User: The target is the DUF1659 domain-containing protein from Peptococcus simiae.

Target sequence: MALTLKSKRLRVAMNVGEDAKGKKRIRSRSFANINFDANESQLHSACTAVASLLTGSPDEFSLVTENVLTAG

Starting nanobody: QVQLQESGGGLVQPGGSLRLSCAASGLTSSDYLFGWFRQAPGKEREFVAMINDPLRLIDYADSVKGRFTISRDNGKNTVYLQMDSLKPEDTAVYYCAALRVFRTGIGGYRVEYSWGQGTQVTVSS

Folding the sequences together gives this model.
């Protein structure tokens, strides 16, 4: 059995304040089809730079991968 | 040091188009994230668009999505902002920025911004 990487998607979630009821508001930016060659350090640095451009404060950075399972 | 020079601003009628350029020099790596920002008189500088070409990251402010396109020239270290369907509210000084992230020895990160001088875009009849 083998996992073959099909895609990577990067998510930057920002806390942008609270609504009228005091509930935390999260606004996310997602980036599909990012370069497979990027290592974790490069991905985190990119998220850090992106967060510095956006309103609010960083809530969470996520890497989502899709893999195909094959008999291998 | 990274140096950025914007050009391509001007006066244009509503519905018109302009293409801004940002010529970059002094780049020390390929990991820079480039952004366009704008500042209208009496308002705070606001994010417009960003690109990190090696990672294929592109995003836009909601107010310009679908009308503006950011791109980068492979051979010239130049970042572009194509602005279509321009509106009077797009009137501002537009700034290019280059961002580089450093890890600090105290467990954090520092984002270093390098800014251009700005180019004026005026959308008026």
């Amino acid at each position: 059995m083998a996992l073959t990487l099909k895609s990577k998607r990067l998510r930057v979630a920002m806390n942008v304040g609270e609504d009228a009821k005091g509930k935390k508001r999260i606004r996310s930016r997602s980036f599909a089809n990012i370069n497979f060659d990027a290592n974790e350090s490069q991905l985190h640095s990119a998220c850090t730079a992106v967060a510095s451009l956006l309103t609010g404060s960083p809530d969470e950075f996520s890497l989502v991968t899709e893999n195909v399972l094959t008999a291998g | 040091q990274v140096q950025l020079q914007e050009s391509g601003g001007g006066l244009v009628q509503p519905g018109g188009s302009l293409r801004l350029s940002c010529a970059a020099s002094g780049l020390t790596s390929s990991d820079y994230l480039f952004g366009w920002f704008r500042q209208a008189p009496g308002k705070e500088r606001e994010f417009v668009a960003m690109i990190n070409d090696p990672l294929r990251l592109i995003d836009y402010a909601d107010s310009v999505k679908g009308r503006f396109t950011i791109s980068r020239d492979n051979g010239k270290n130049t970042v572009y902002l194509q602005m279509d369907s321009l509106k009077p509210e797009d009137t501002a000084v537009y700034y290019c920025a280059a961002l580089r992230v450093f890890r600090t020895g105290i467990g954090g990160y520092r984002v270093e911004y390098s800014w251009g001088q700005g180019t004026q875009v005026t959308v008026s009849s």

Advisor: All structures here, and every call on whether binding rises, falls or holds, are computed rather than measured.

User: With the starting nanobody as the template, what verdict would you give V101T, R103Q and V111K?

Advisor: Unfavourable; predicted binding goes down. In the template's CDR3, V101 rests against target S45, T48 and A49, and V111 against T48 and S52, while R103 has no stable partner. The variant cannot be placed reliably. Polar replacements for the valines may suit that target helix poorly, but no swap is tested alone.

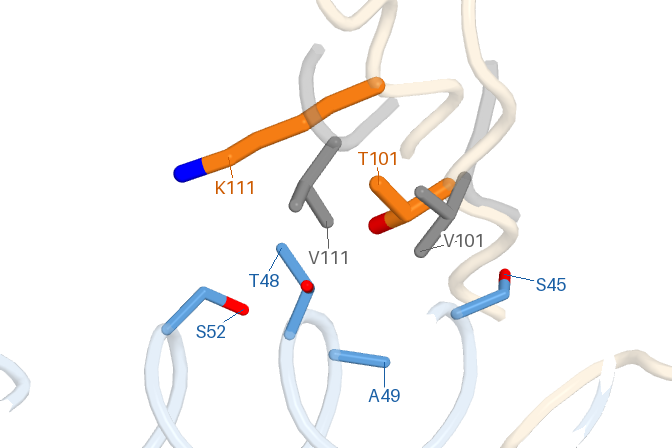
V101T and V111K near target S45, T48, A49 and S52, with old side chains gray, new ones orange and target residues blue. Each close-up shows one of several predicted models, with close polar atoms joined by dashes; a bond that most other predictions lack is treated as absent in the text.

User: Describe the binding consequence of L33T, R56K and D59R.

Advisor: Decline, predicted to be large. The template's CDR1 residue L33 touches target A49. In CDR2, R56 hydrogen-bonds to the target's N33 backbone, and D59 lies against R29 and F31, forming a salt bridge with R29. No dependable pose emerges, though an arginine facing target R29 would plausibly turn attraction into repulsion.

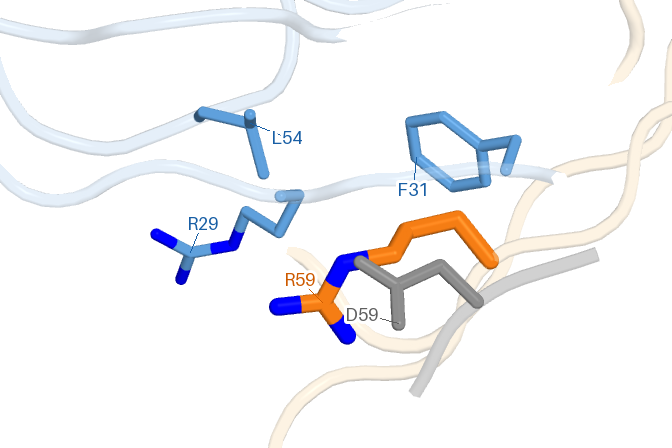
D59R with target R29, F31 and L54.

User: Is binding worse or better with R56F and L57F?

Advisor: Much worse, by prediction. The template's L57, in CDR2, nestles among target L10, F31 and I34. Phenylalanine might be too bulky there, and at position 56 it removes a side chain able to hydrogen-bond. Both explanations are tentative, because the variant's placement is uncertain.

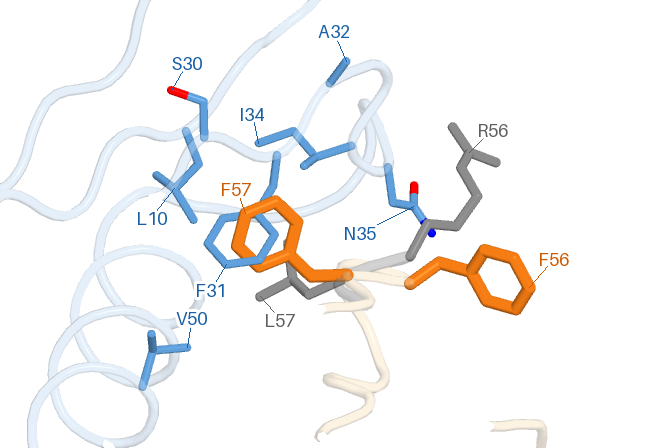
R56F and L57F laid onto the template's pose, near target L10, F31, I34 and N35.

User: Which direction does affinity move with R56W, V101Q and Y109N?

Advisor: Sharply downward in the prediction. These swaps alter the binder residues that meet the target's N33 backbone, its helix around T48, and H44, respectively. With no trustworthy model of the new complex, the contacts cannot say which matters most.

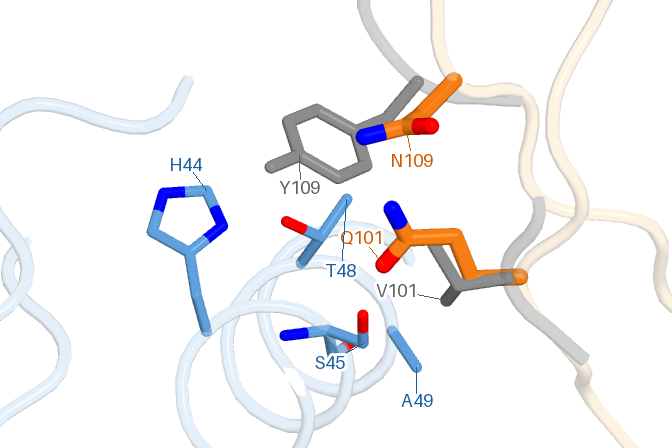
V101Q and Y109N beside target H44, S45, T48 and A49.

User: How would binding shift if the binder took on Y109M and Y113N?

Advisor: It is predicted to weaken. In CDR3, Y109 leans on target H44, whereas M109 only grazes H44 and T48. Y113 hydrogen-bonds to target S52 and covers L53, but N113 makes no lasting contact, probably for lack of reach. Elsewhere, binder F47 shifts from target L53 to R29, and binder Y60 gains a backbone hydrogen bond to R29, while L57 and V111 let go of target L10 and T48.

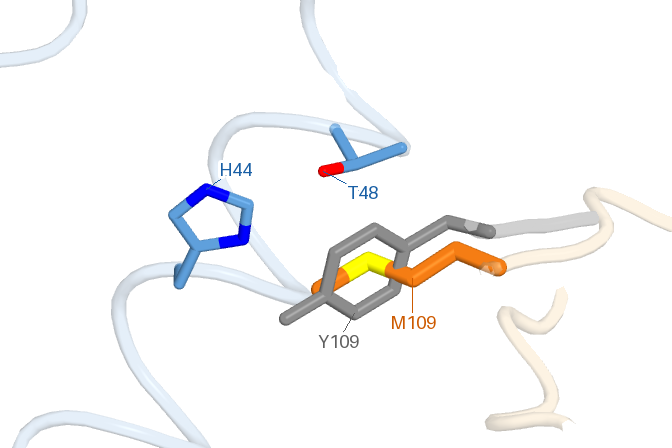
Y109M with target H44 and T48.

User: Are V101Y and Y113S likely to harm binding?

Advisor: Yes, severe harm is expected. Tyrosine may crowd the target helix where V101 fits, and serine lacks the ring that Y113 lays on target L53. The variant finds no convincing pose to confirm either idea.

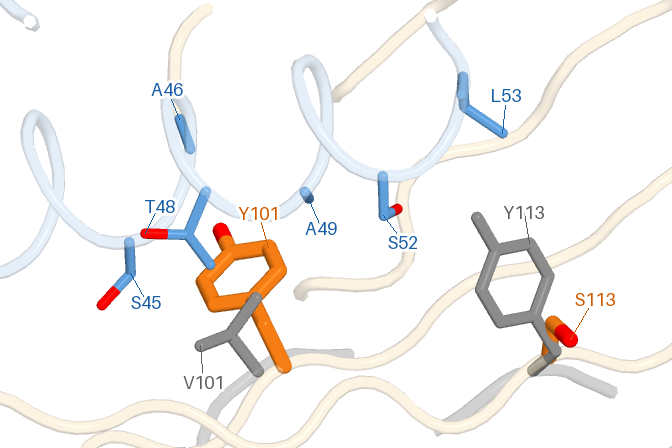
V101Y and Y113S along target S45, T48, A49, S52 and L53.

User: What is your verdict on D59Q alone?

Advisor: Unfavourable; computed binding drops. Neutral glutamine cannot keep the salt bridge to target R29. Its new contacts are unresolved, but it presumably gives up that attraction without adding enough in return.

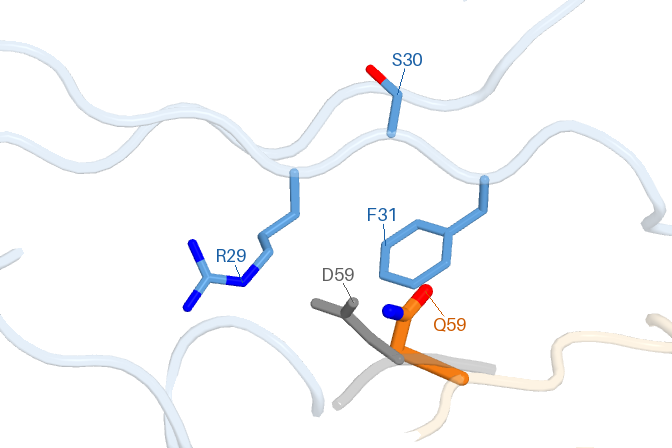
D59Q near target R29, S30 and F31.

User: Sum up the effect of L55K with V101H.

Advisor: A steep predicted decline. The template's L55, in CDR2, touches target A38, and V101 sits on the helix around T48. Both swaps put polar groups where hydrocarbon side chains pack, which could be costly to bury, though the variant has no reliable structure to check.

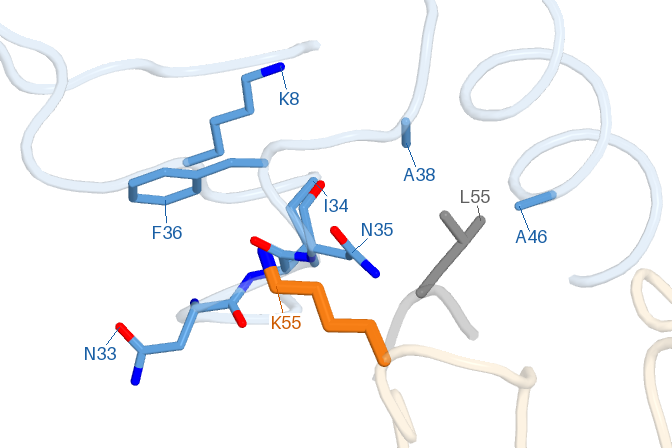
L55K laid onto the template's pose, near target I34, N35, A38 and A46.

User: Is binding better or worse with L33I, P54T and L99F?

Advisor: Far worse, as modelled. In the template, L33 meets target A49, the P54 backbone hydrogen-bonds to target N35, and CDR3's L99 meets target L53. Positions 33 and 99 stay hydrophobic, so shape may be the trouble, but without a settled pose the cause remains open.

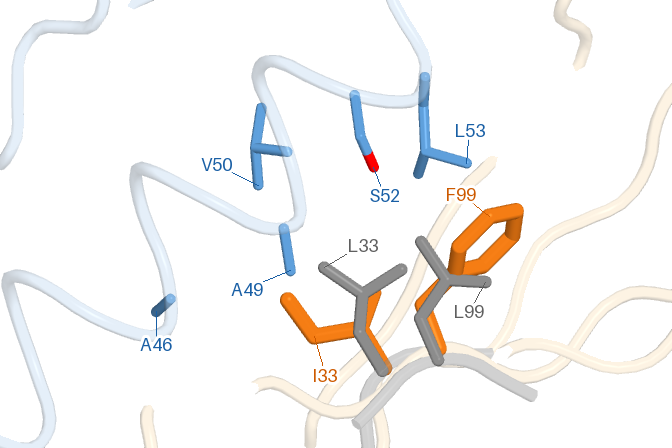
L33I and L99F facing target A46, A49, V50, S52 and L53.

User: Which way does affinity move with Y109E?

Advisor: Upward, according to the prediction. Where tyrosine simply rests on target H44, glutamate hydrogen-bonds to H44, S45 and T48 and also packs against T48. A carboxylate is a good acceptor, which seems to suit this polar stretch of histidine and hydroxyl groups. The variant becomes the template.

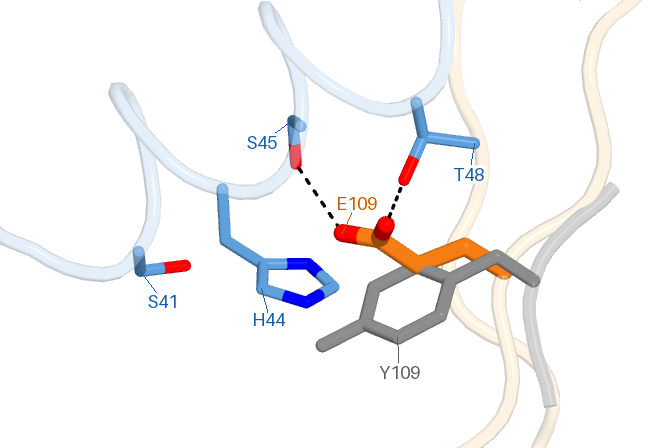
Y109E with target S41, H44, S45 and T48.

User: How would binding shift on adding L99Y?

Advisor: It is expected to weaken greatly. L99 touches target A49 and L53 in this template, while tyrosine meets S52 and L53. Binder F47 loses target L53, and the hydrogen bonds from binder R103 and E109 to target S41 and S45, respectively, disappear. The larger ring appears to disturb the fit well beyond its own site, so L99 stays.

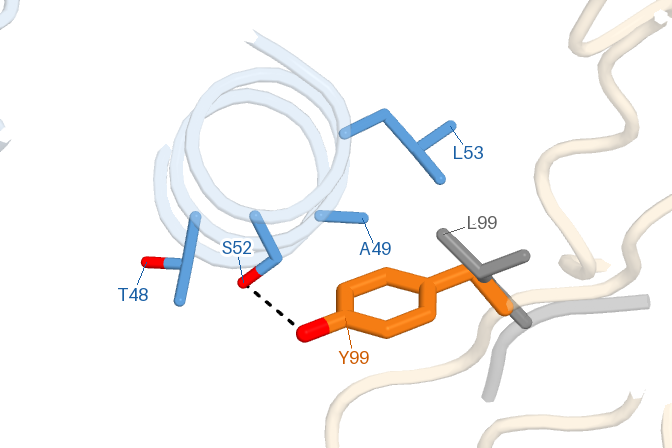
L99Y beside target T48, A49, S52 and L53.

User: Are L55V and D59W likely to be harmful?

Advisor: No, they are predicted to be beneficial. V55 keeps the backbone-to-backbone hydrogen bond with target N35 and trades A38 for I34, Q42, L43 and A46. W59 gives up the salt bridge but still lies against target R29 and F31, and now reaches V50, L53 and L54. That broad hydrophobic cover may repay the lost charge pairing in a way glutamine cannot.

Around them, binder L33, R56 and L57 gain target A46, N35 and V50, respectively, while L57 leaves target L10 and L99 loosens from target A49 and L53. Neither swap can take sole credit, and both join Y109E in the template.

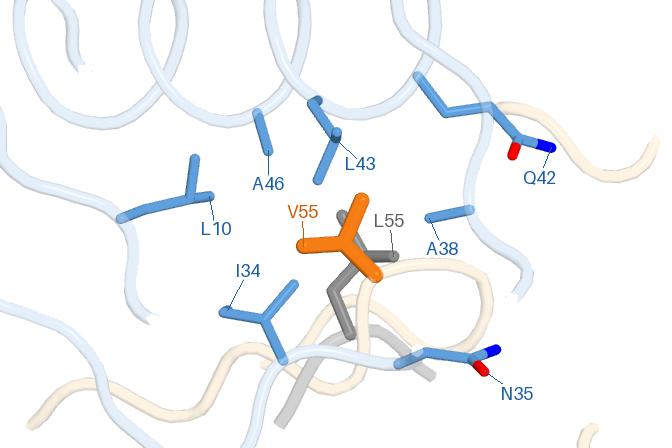
L55V among target I34, N35, A38, Q42, L43 and A46.

User: What verdict do P54I, V55S and L99Y get?

Advisor: Very unfavourable; predicted binding falls a long way. The variant's position is unclear, but serine would offer little of V55's nonpolar packing against target I34, L43 and A46. L99Y is also damaging by itself on the previous template, so this says little about P54I.

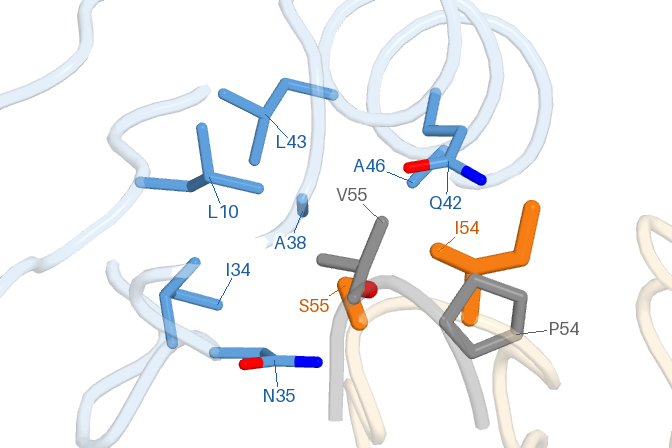
V55S and P54I laid onto the template's pose, near target I34, N35, Q42, L43 and A46.

User: Briefly, what follows from D53G, W59R and L99Y?

Advisor: A large computed decline. Binder D53 and L99 only brush target N35 and A49 in the template, whereas W59 covers a hydrophobic patch. Arginine would put a charge on that patch beside target R29, and glycine may loosen CDR2. No credible pose results, and L99Y again clouds the blame.

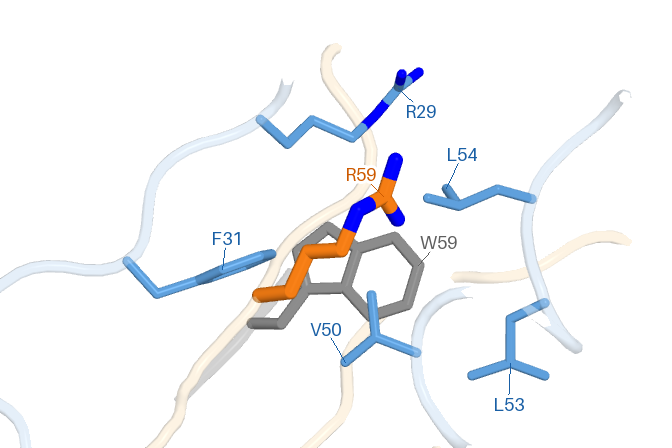
W59R with target R29, F31, V50, L53 and L54.

User: Is binding worse or better with W59Y, V101L and E109H?

Advisor: Predicted binding is much worse. Y59 keeps target F31, L53 and L54 but misses R29 and V50. L101 touches target S45 and T48 just as valine does. H109 still meets target T48 but lacks glutamate's hydrogen bonds to H44 and T48. Binder R56 also loses its bond to the target's N33 backbone, and V111 its contact with T48. The smaller ring and missing hydrogen bonds could both contribute.

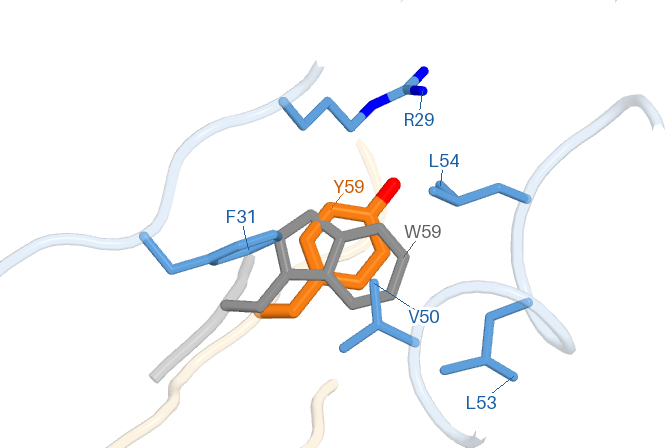
W59Y against target R29, F31, V50, L53 and L54.

User: Where does affinity go with P54I, R56H and I58Y?

Advisor: Upward, as predicted for these CDR2 swaps together. I54 retains the backbone hydrogen bond to target N35 and adds packing against Q42. H56 stays against target N35 but drops arginine's bond to the N33 backbone, and Y58, like isoleucine, hardly reaches target F31. Binder V55 exchanges target I34 for A38. The Q42 contact may help, but the contacts do not clearly explain the gain. All three swaps enter the template.

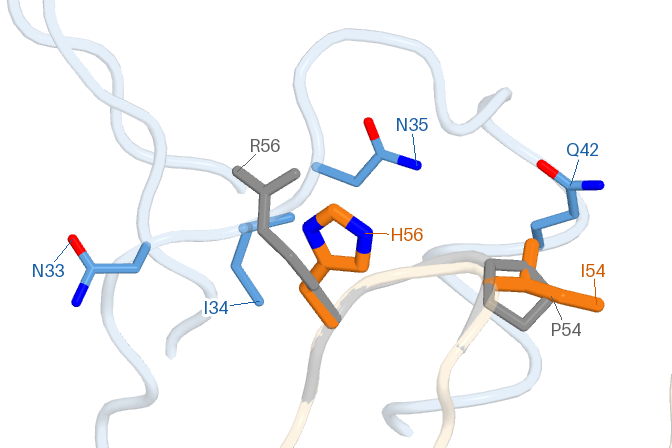
R56H and P54I near target N33, I34, N35 and Q42.

User: Which design comes out best overall, and what does this target want?

Advisor: The best carries P54I, L55V, R56H, I58Y, D59W and Y109E. It is predicted to bind far better than the starting nanobody, with a confidently modelled interface.

Its sequence: QVQLQESGGGLVQPGGSLRLSCAASGLTSSDYLFGWFRQAPGKEREFVAMINDIVHLYWYADSVKGRFTISRDNGKNTVYLQMDSLKPEDTAVYYCAALRVFRTGIGGERVEYSWGQGTQVTVSS

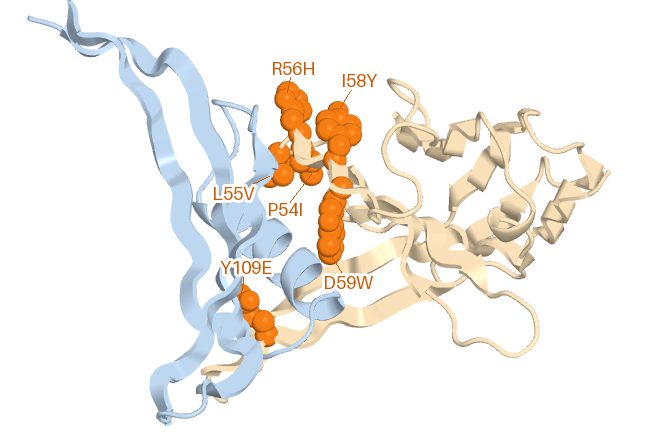
The whole final complex, with the target pale blue, the binder pale orange and side chains that differ from the start as orange spheres.

The predictions favor hydrophobic cover over the target's F31, V50, L53 and L54 patch, supplied by a large aromatic at binder position 59 along with F37, F47, M50 and L57. In CDR2, they favor aliphatic residues at 54 and 55 that hold target N35 through their backbones and pack toward Q42. Along the target helix, they favor glutamate at binder 109 to hydrogen-bond with H44 and T48, compact valines at 101 and 111, and tyrosine at 113 to engage S52 and L53.

The clearest things to avoid are tyrosine at 99 and glutamine at 59, each predicted to hurt by itself. Arginine at 59, polar residues at 55, polar or larger ones at 101 and small ones at 113 also look unfavourable, though they appear only alongside other swaps.